An asparagine sits in the middle of this site, on a loop just ahead of a helix, within hydrogen-bonding reach of a nanobody's backbone. It belongs to our target, the PqqA binding protein of Methylococcus capsulatus. Every structure here is computed, and every change in binding reflects how a prediction model rates the interface, with nothing measured.

Here is the target: MSLQPDTLLELSPLLRMQWEEAQQRYVILYPEGMIELNETAAAILELCDGQHNLTSIVDKLERKYDASGIEPDVREMLESALNNGWIREIIAY

And here is the starting nanobody: QLQLVESGGGLVQAGGSLRLSCTASGFAFVMGWFRQGPGKEREFVASIDVLTGSTYYADSVKGRFTISRDNAKNTLYLQMNSLKSEDTAVYYCAANRNFLPLSDGNADYWGKGTRVTVSS

Predicted complex (target, then binder):
């Protein structure tokens, strides 16, 4: 499944991402359980808030972490999240 | 396919220091170190989230070991100070390209290991 770079992304409304004090990590909560996230995954998915697309997510992360050349890896993570149903694309009329 | 190659193992006296290196053939989101001592199960030592720089350490090594990464060389380091005989083990580099924290049951890629022996 190929991600469109200008399309806004959001976490599925069936899921929630939150900080878990006991785990000292962000987790994805789904109806029957939770999944712990590594810090990189949490940083990427936090930006899937309906206000960012692939291009703006990469730009923000590169600026925040003083990084470059991360677009292919961020794209791969977002495409995996899309395939898992964790995020969705917001389709405009 | 991500390839991980460790180096820097050897014989060192107790109280000494050693620096391990792990060169990766490509990008990973989380990298880290595990170790397996004689007759023991492999255990987590330390990890670093490549993008955020966040680090995690096993309690047994906190304050003595430091994990770091050189992005330009795509190389992971483990600086081991104040070494003890119980640090004797084969040290393995490990990495994830998935969403999950690095753990023994959840590491996508492993190196072949480098041996560290700490003598009394």
């Amino acid at each position: 499944m190929s991600l469109q770079p200008d399309t806004l992304l959001e976490l599925s409304p069936l899921l929630r991402m939150q900080w878990e004090e006991a785990q000292q990590r962000y987790v994805i909560l789904y109806p029957e359980g939770m999944i712990e996230l590594n810090e990189t995954a949490a940083a990427i998915l936090e930006l899937c808030d309906g206000q960012h697309n692939l291009t703006s997510i990469v730009d923000k992360l590169e600026r925040k972490y003083d990084a470059s050349g991360i677009e292919p890896d961020v794209r791969e993570m977002l495409e995996s999240a899309l395939n898992n149903g964790w995020i969705r694309e917001i389709i405009a009329y | 396919q991500l390839q991980l190659v460790e180096s820097g193992g050897g014989l060192v006296q107790a109280g000494g220091s050693l620096r391990l290196s792990c060169t990766a053939s490509g990008f990973a989101f989380v990298m880290g170190w595990f170790r397996q001592g004689p007759g023991k199960e492999r255990e987590f030592v330390a990890s670093i989230d490549v993008l955020t720089g966040s680090t995690y350490y096993a309690d047994s090594v906190k304050g003595r070991f430091t994990i770091s990464r050189d992005n330009a060389k795509n190389t992971l380091y483990l600086q081991m100070n104040s070494l003890k005989s119980e640090d004797t083990a084969v040290y393995y580099c490990a990495a994830n390209r998935n969403f999950l924290p690095l753990s023994d049951g959840n590491a996508d890629y492993w190196g072949k290991g480098t041996r560290v022996t700490v003598s009394s």

Numbering runs sequentially along each chain, without an antibody scheme. That asparagine is the target's N38, and it bonds to the backbone of binder residues N98, F99 and L100, in CDR3. Beside it on the target lie the acidic E36 and E39, and the basic R25 is on a nearby strand. Each variant is built on the current lead and compared with it, beginning with this starting design.

We begin with P101E, in CDR3, and predicted affinity is lower. The proline rests against the target's R25, E36 and L37. Glutamate forms a salt bridge with R25, but it leaves L37 and brings a negative charge close to E36. That repulsion may outweigh the new bridge, and the proline stays.

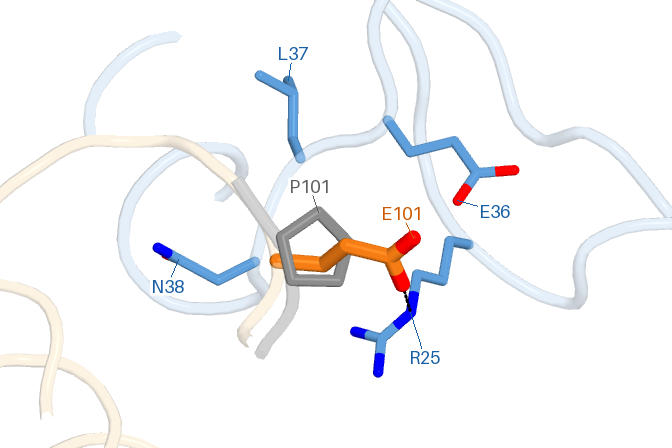
P101E, with the old side chain in gray, the new one in orange, and target residues R25, E36, L37 and N38 in blue. Dashes in these pictures mark polar contacts in a single prediction; a bond that most other predictions lack is treated as absent in the text.

Next, V30L together with L100S scores about level with the current lead, so neither is kept. Position 30, in CDR1, touches the target's N38 with either side chain. Position 100 bonds to N38 through its backbone, which serine offers just as leucine does. The leucine side chain there seems to contribute little.

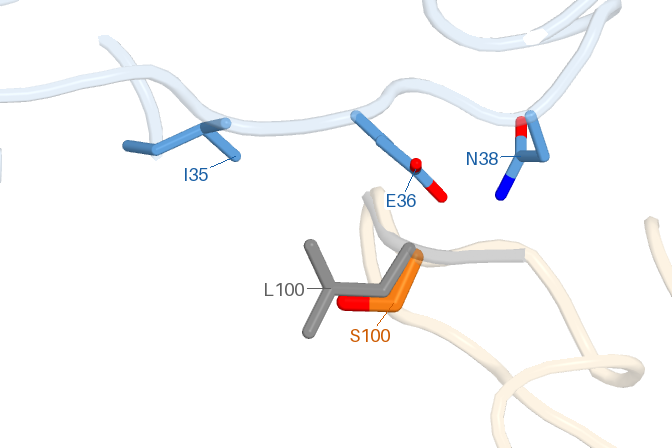
L100S beside target residues I35, E36 and N38.

Pair V30L with L51T, and the variant is expected to be a far weaker binder. In the current lead, L51 of CDR2 nestles against the target's T40, L61 and Y65. The variant cannot be placed reliably, so we have no new contacts to read. Since V30L was tolerated a moment ago, suspicion falls on putting a small, polar threonine against a largely hydrophobic patch.

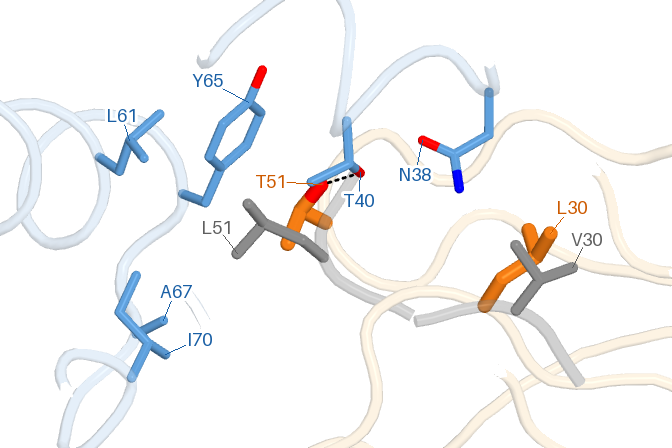
L51T and V30L, with target residues N38, T40, L61, Y65, A67 and I70.

One position along, T52L leaves predicted affinity essentially unchanged. Leucine keeps threonine's contacts with the target's E39 and Y65 and adds T40. Meanwhile the binder's L51 shifts from target L61 to I70, and the binder's D49 loses its bond to the E39 backbone. Gains and losses may cancel, and we keep the threonine.

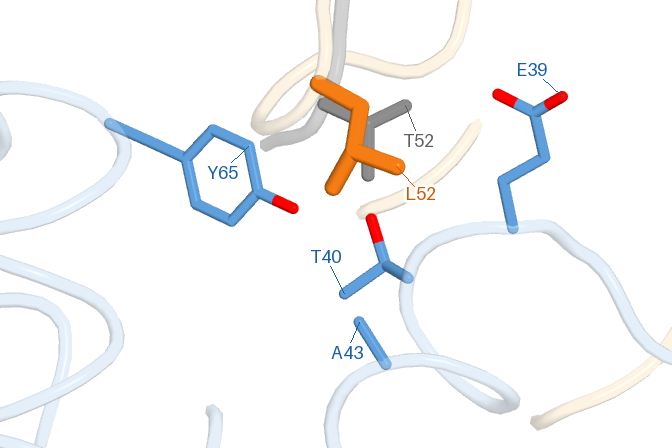
T52L among target residues E39, T40, A43 and Y65.

Now take L100F, which is expected to help. The backbone bond to the target's N38 remains, and the ring reaches the target's I35 and W86, which leucine did not engage. A larger, aromatic side chain plausibly buries hydrophobic surface that was going unused. This variant becomes the current lead.

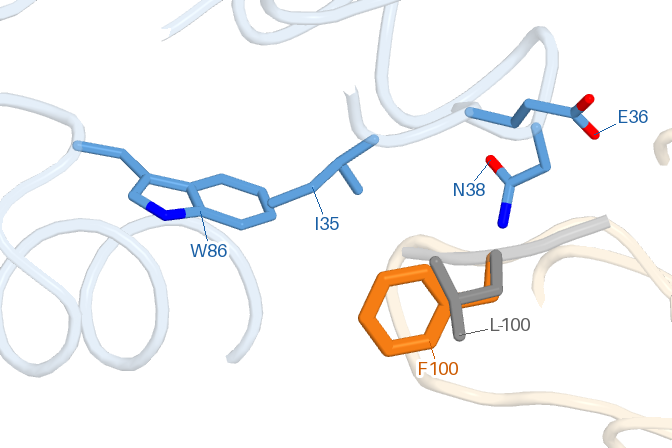
L100F with target residues I35, E36, N38 and W86.

With Y56D, at the far end of CDR2, the design scores about the same. Tyrosine lies against the target's R25 and E39 and hydrogen-bonds to E39. Aspartate exchanges all that for a salt bridge to R25, while the binder's D49 gains contact with target T40. It looks like an even trade, and it is not carried forward.

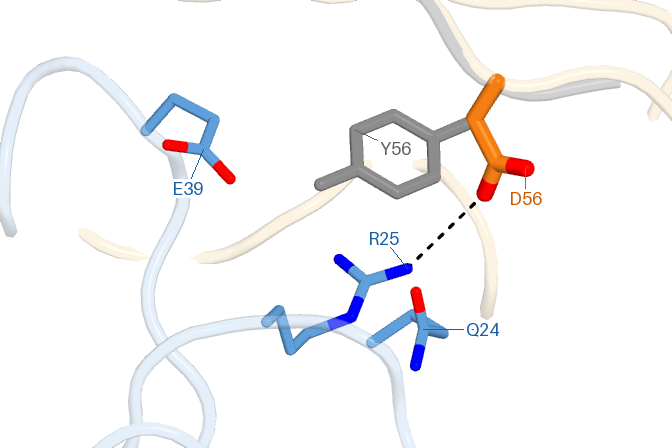
Y56D near target residues Q24, R25 and E39.

Combining F27N with Y56L gives what is expected to be a stronger binder. The contacts do not readily explain this. Position 27, in CDR1, withdraws almost entirely from the target's D73, and L56 only grazes target R25, with no bond to E39. The binder's D49 does gain a hydrogen bond to target T40, but that also happened with Y56D, without benefit. We cannot divide the credit, and both substitutions join L100F in the current lead.

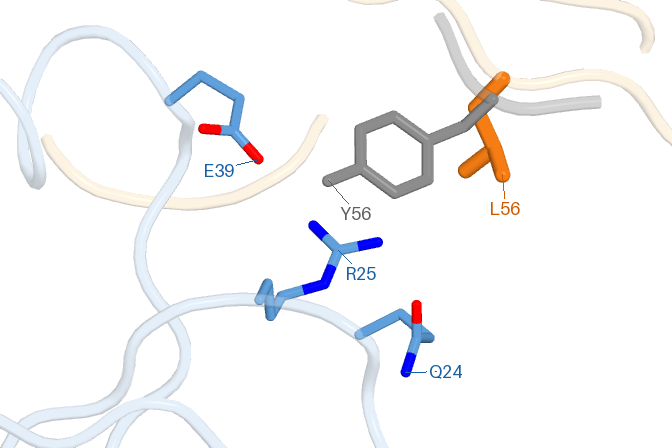
Y56L near target residues Q24, R25 and E39.

A variant carrying L56R and F99I scores below that lead. Arginine reaches the backbone of the target's Q23 and Q24 and pairs with E39. At 99, phenylalanine fills a pocket lined by the target's A41, M77, S80, A81 and W86. Isoleucine holds on to N38 and picks up L37, but loses S80 and A81. Poorer filling of the pocket could be the cost, although the binder's D49 also loosens its hold on target T40.

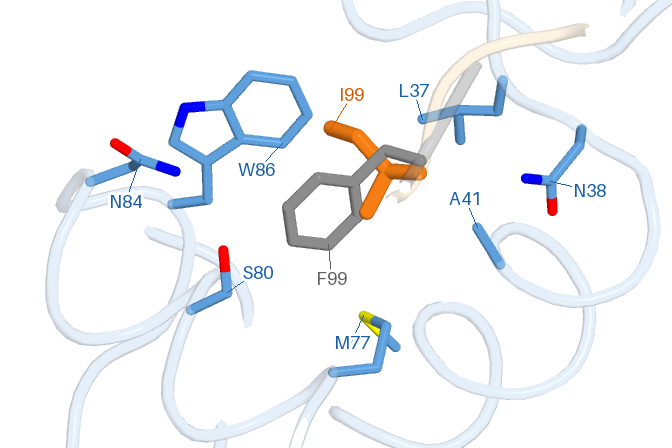
F99I among target residues L37, N38, A41, M77, S80, N84 and W86.

What about P101L? It is expected to neither help nor hurt, so the current lead stands. Leucine stays against the target's R25 and E36 and lets go of L37. Glutamate lost that same contact, which suggests that its trouble came more from its charge than from leaving L37 or giving up the proline ring.

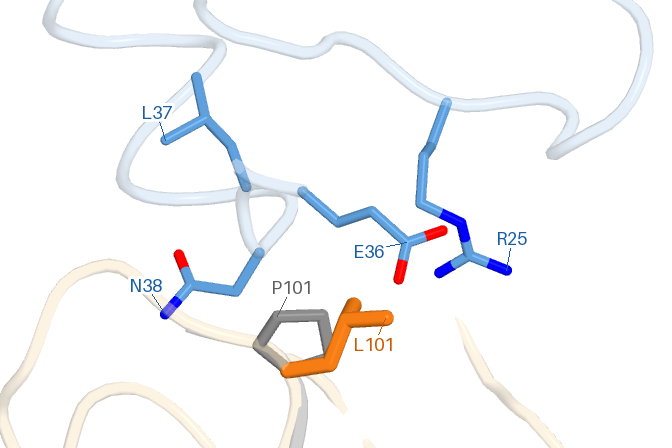
P101L beside target residues R25, E36, L37 and N38.

When T52L comes with P101K, predicted affinity is much lower. Lysine makes a salt bridge and a backbone bond with the target's E36, but sits near the positive R25, mirroring glutamate's predicament. L52 again adds target T40. Elsewhere, the binder's R97 loses its salt bridge to target D73, and its L51 leaves target Y65. T52L alone was neutral in an earlier lead, so lysine is the likelier cause, though this pair does not isolate it.

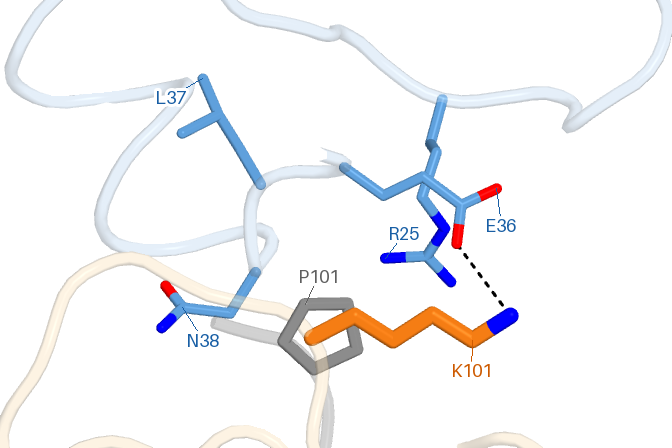
P101K beside target residues R25, E36, L37 and N38.

Then comes L56R by itself, and it scores slightly above the current lead. Where leucine hardly reached the target, arginine hydrogen-bonds to the backbone of Q23 and Q24 and forms a salt bridge with E39. It also lies against the target's R25, and that like charge may limit the gain. We carry R56 forward, and we can now infer that F99I was the liability in the earlier pair.

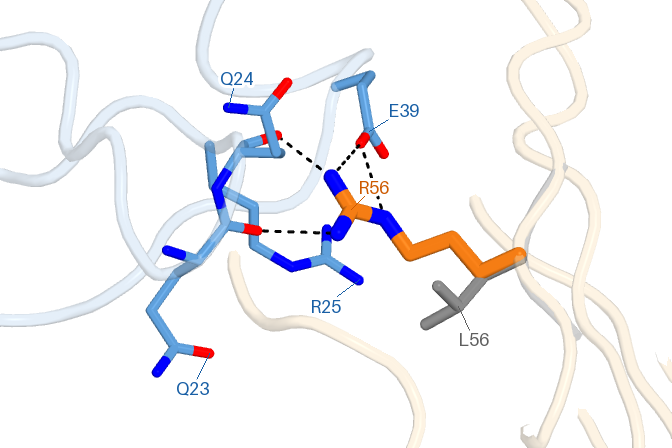
L56R with target residues Q23, Q24, R25 and E39.

Together, F99M and P101L are expected to hurt. Methionine occupies much of the same pocket, but loses the target's A81 and part of the hydrogen bonding to N38. L101 moves from target E36 toward N38, and the binder's R56 lets go of target Q23. Because P101L alone made little difference, the probable cause is replacing a rigid ring with a flexible chain at 99.

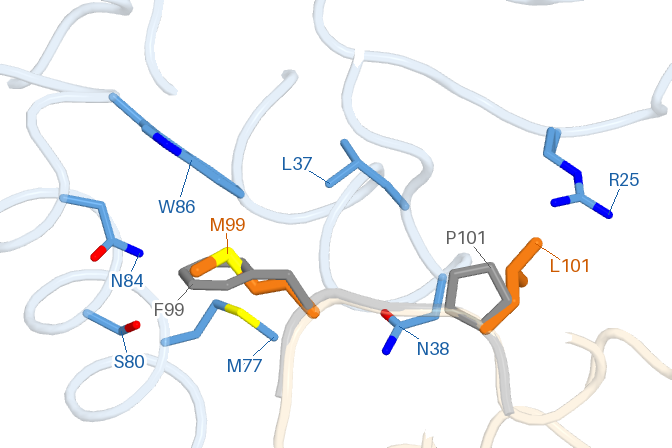
F99M and P101L, with target residues R25, L37, N38, M77, S80, N84 and W86.

Turning to the start of CDR2, D49Y scores far below the current lead. The aspartate accepts hydrogen bonds from the backbone of the target's E39 and T40, where a helix begins. Exposed amide groups at such a helix end are natural partners for a carboxylate. With tyrosine there is no trustworthy pose to inspect, but a bulky, neutral ring probably cannot fill that role.

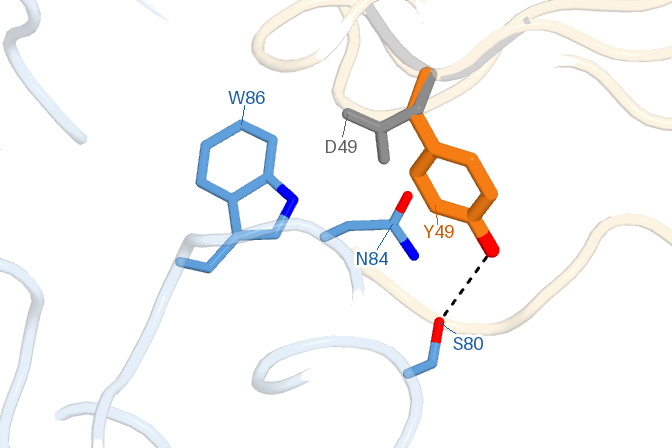
D49Y, with the old binder laid onto the new pose and target residues S80, N84 and W86 drawn.

The variant with V50P and F100R is expected to be a weaker binder. Position 50 has no consistent contact with the target either way, although proline could reshape CDR2. Arginine at 100 keeps the backbone bond to the target's N38 but gives up I35 and W86. Losing that hydrophobic contact is a reasonable explanation, and the proline may share the blame.

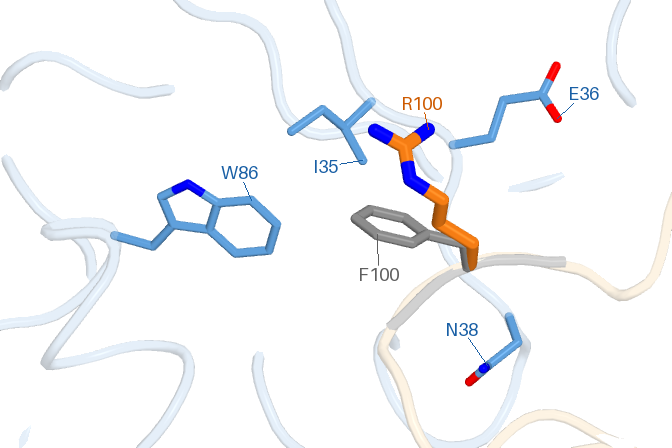
F100R with target residues I35, E36, N38 and W86.

For F99W with F100T, predicted affinity is lower. Tryptophan still meets the target's M77, S80 and W86, but trades A41 and A81 for L37 and N84, as though the larger ring sits differently. Threonine retains only the backbone bond to target N38. Losing the ring at 100 could be enough by itself, so we cannot judge tryptophan separately.

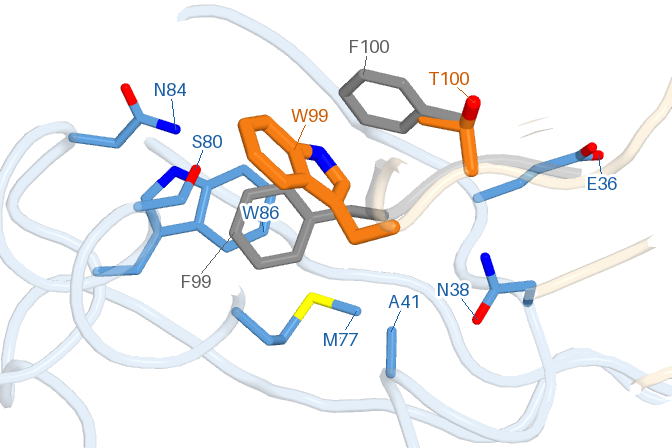
F99W and F100T, with target residues E36, N38, A41, M77, S80, N84 and W86.

Consider D49T, a substitution expected to hurt badly. Threonine still touches the target's E39, but the hydrogen bonds to E39 and T40 are gone. Removing a negative charge from beside E39 evidently does not compensate. With both a small and a large replacement faring poorly, the carboxylate's fit to the helix end seems to be what matters.

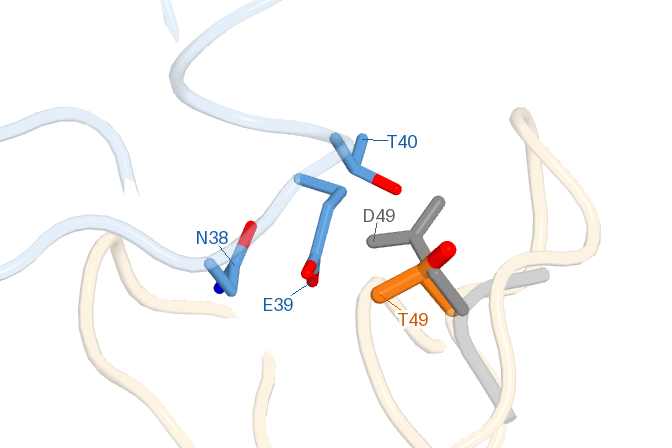
D49T beside target residues N38, E39 and T40.

R56Y restores the starting residue at that position, and it scores below the current lead. Tyrosine hydrogen-bonds to the target's E39 and the Q24 backbone and rests on R25, but it lacks the salt bridge and the bond to Q23. Arginine's charge and reach appear to suit this spot better, and it stays.

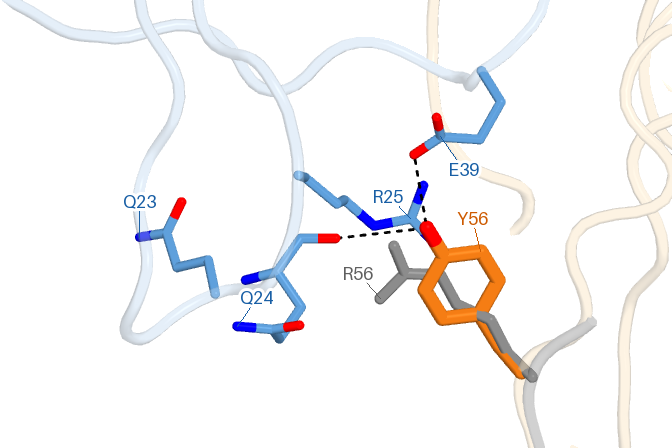
R56Y with target residues Q23, Q24, R25 and E39.

The best design overall therefore carries F27N, Y56R and L100F. It is expected to be a far stronger binder than the starting nanobody, and its interface is modelled with confidence.

Its sequence is: QLQLVESGGGLVQAGGSLRLSCTASGNAFVMGWFRQGPGKEREFVASIDVLTGSTRYADSVKGRFTISRDNAKNTLYLQMNSLKSEDTAVYYCAANRNFFPLSDGNADYWGKGTRVTVSS

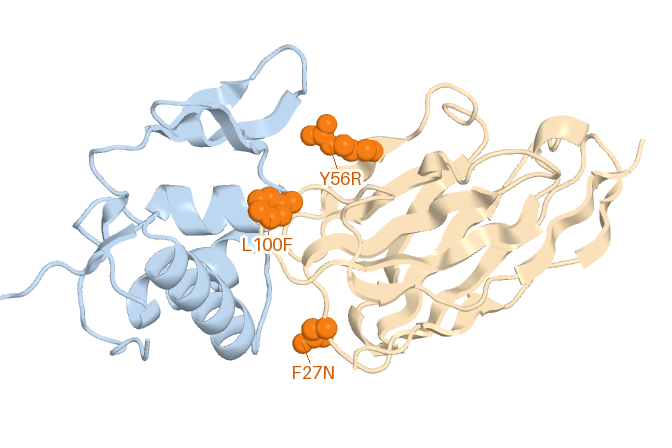
The whole final complex, with the target in pale blue, the binder in pale orange, and side chains that differ from the start as orange spheres.

So what does this target want from a binder? The predictions favor a CDR3 backbone bonded to the target's N38, with phenylalanine at 99 in the pocket around M77 and phenylalanine at 100 against I35 and W86. They favor aspartate at 49, facing the helix end at target E39 and T40, and probably a hydrophobic leucine at 51 against L61 and Y65. Binder position 56 is more forgiving, with a modest preference for arginine. The binder's F29 on target M77 and its R97 bridging D73 and E76 also belong to the interface, though neither was varied.

The predictions argue most clearly against replacing the binder's D49. They also discourage a charge at 101, where the target's R25 and E36 present a like charge to either sign, so proline or leucine is the safer choice. And, on the less direct evidence of paired substitutions, they discourage a small polar residue at 51 or giving up the ring at 99 or 100.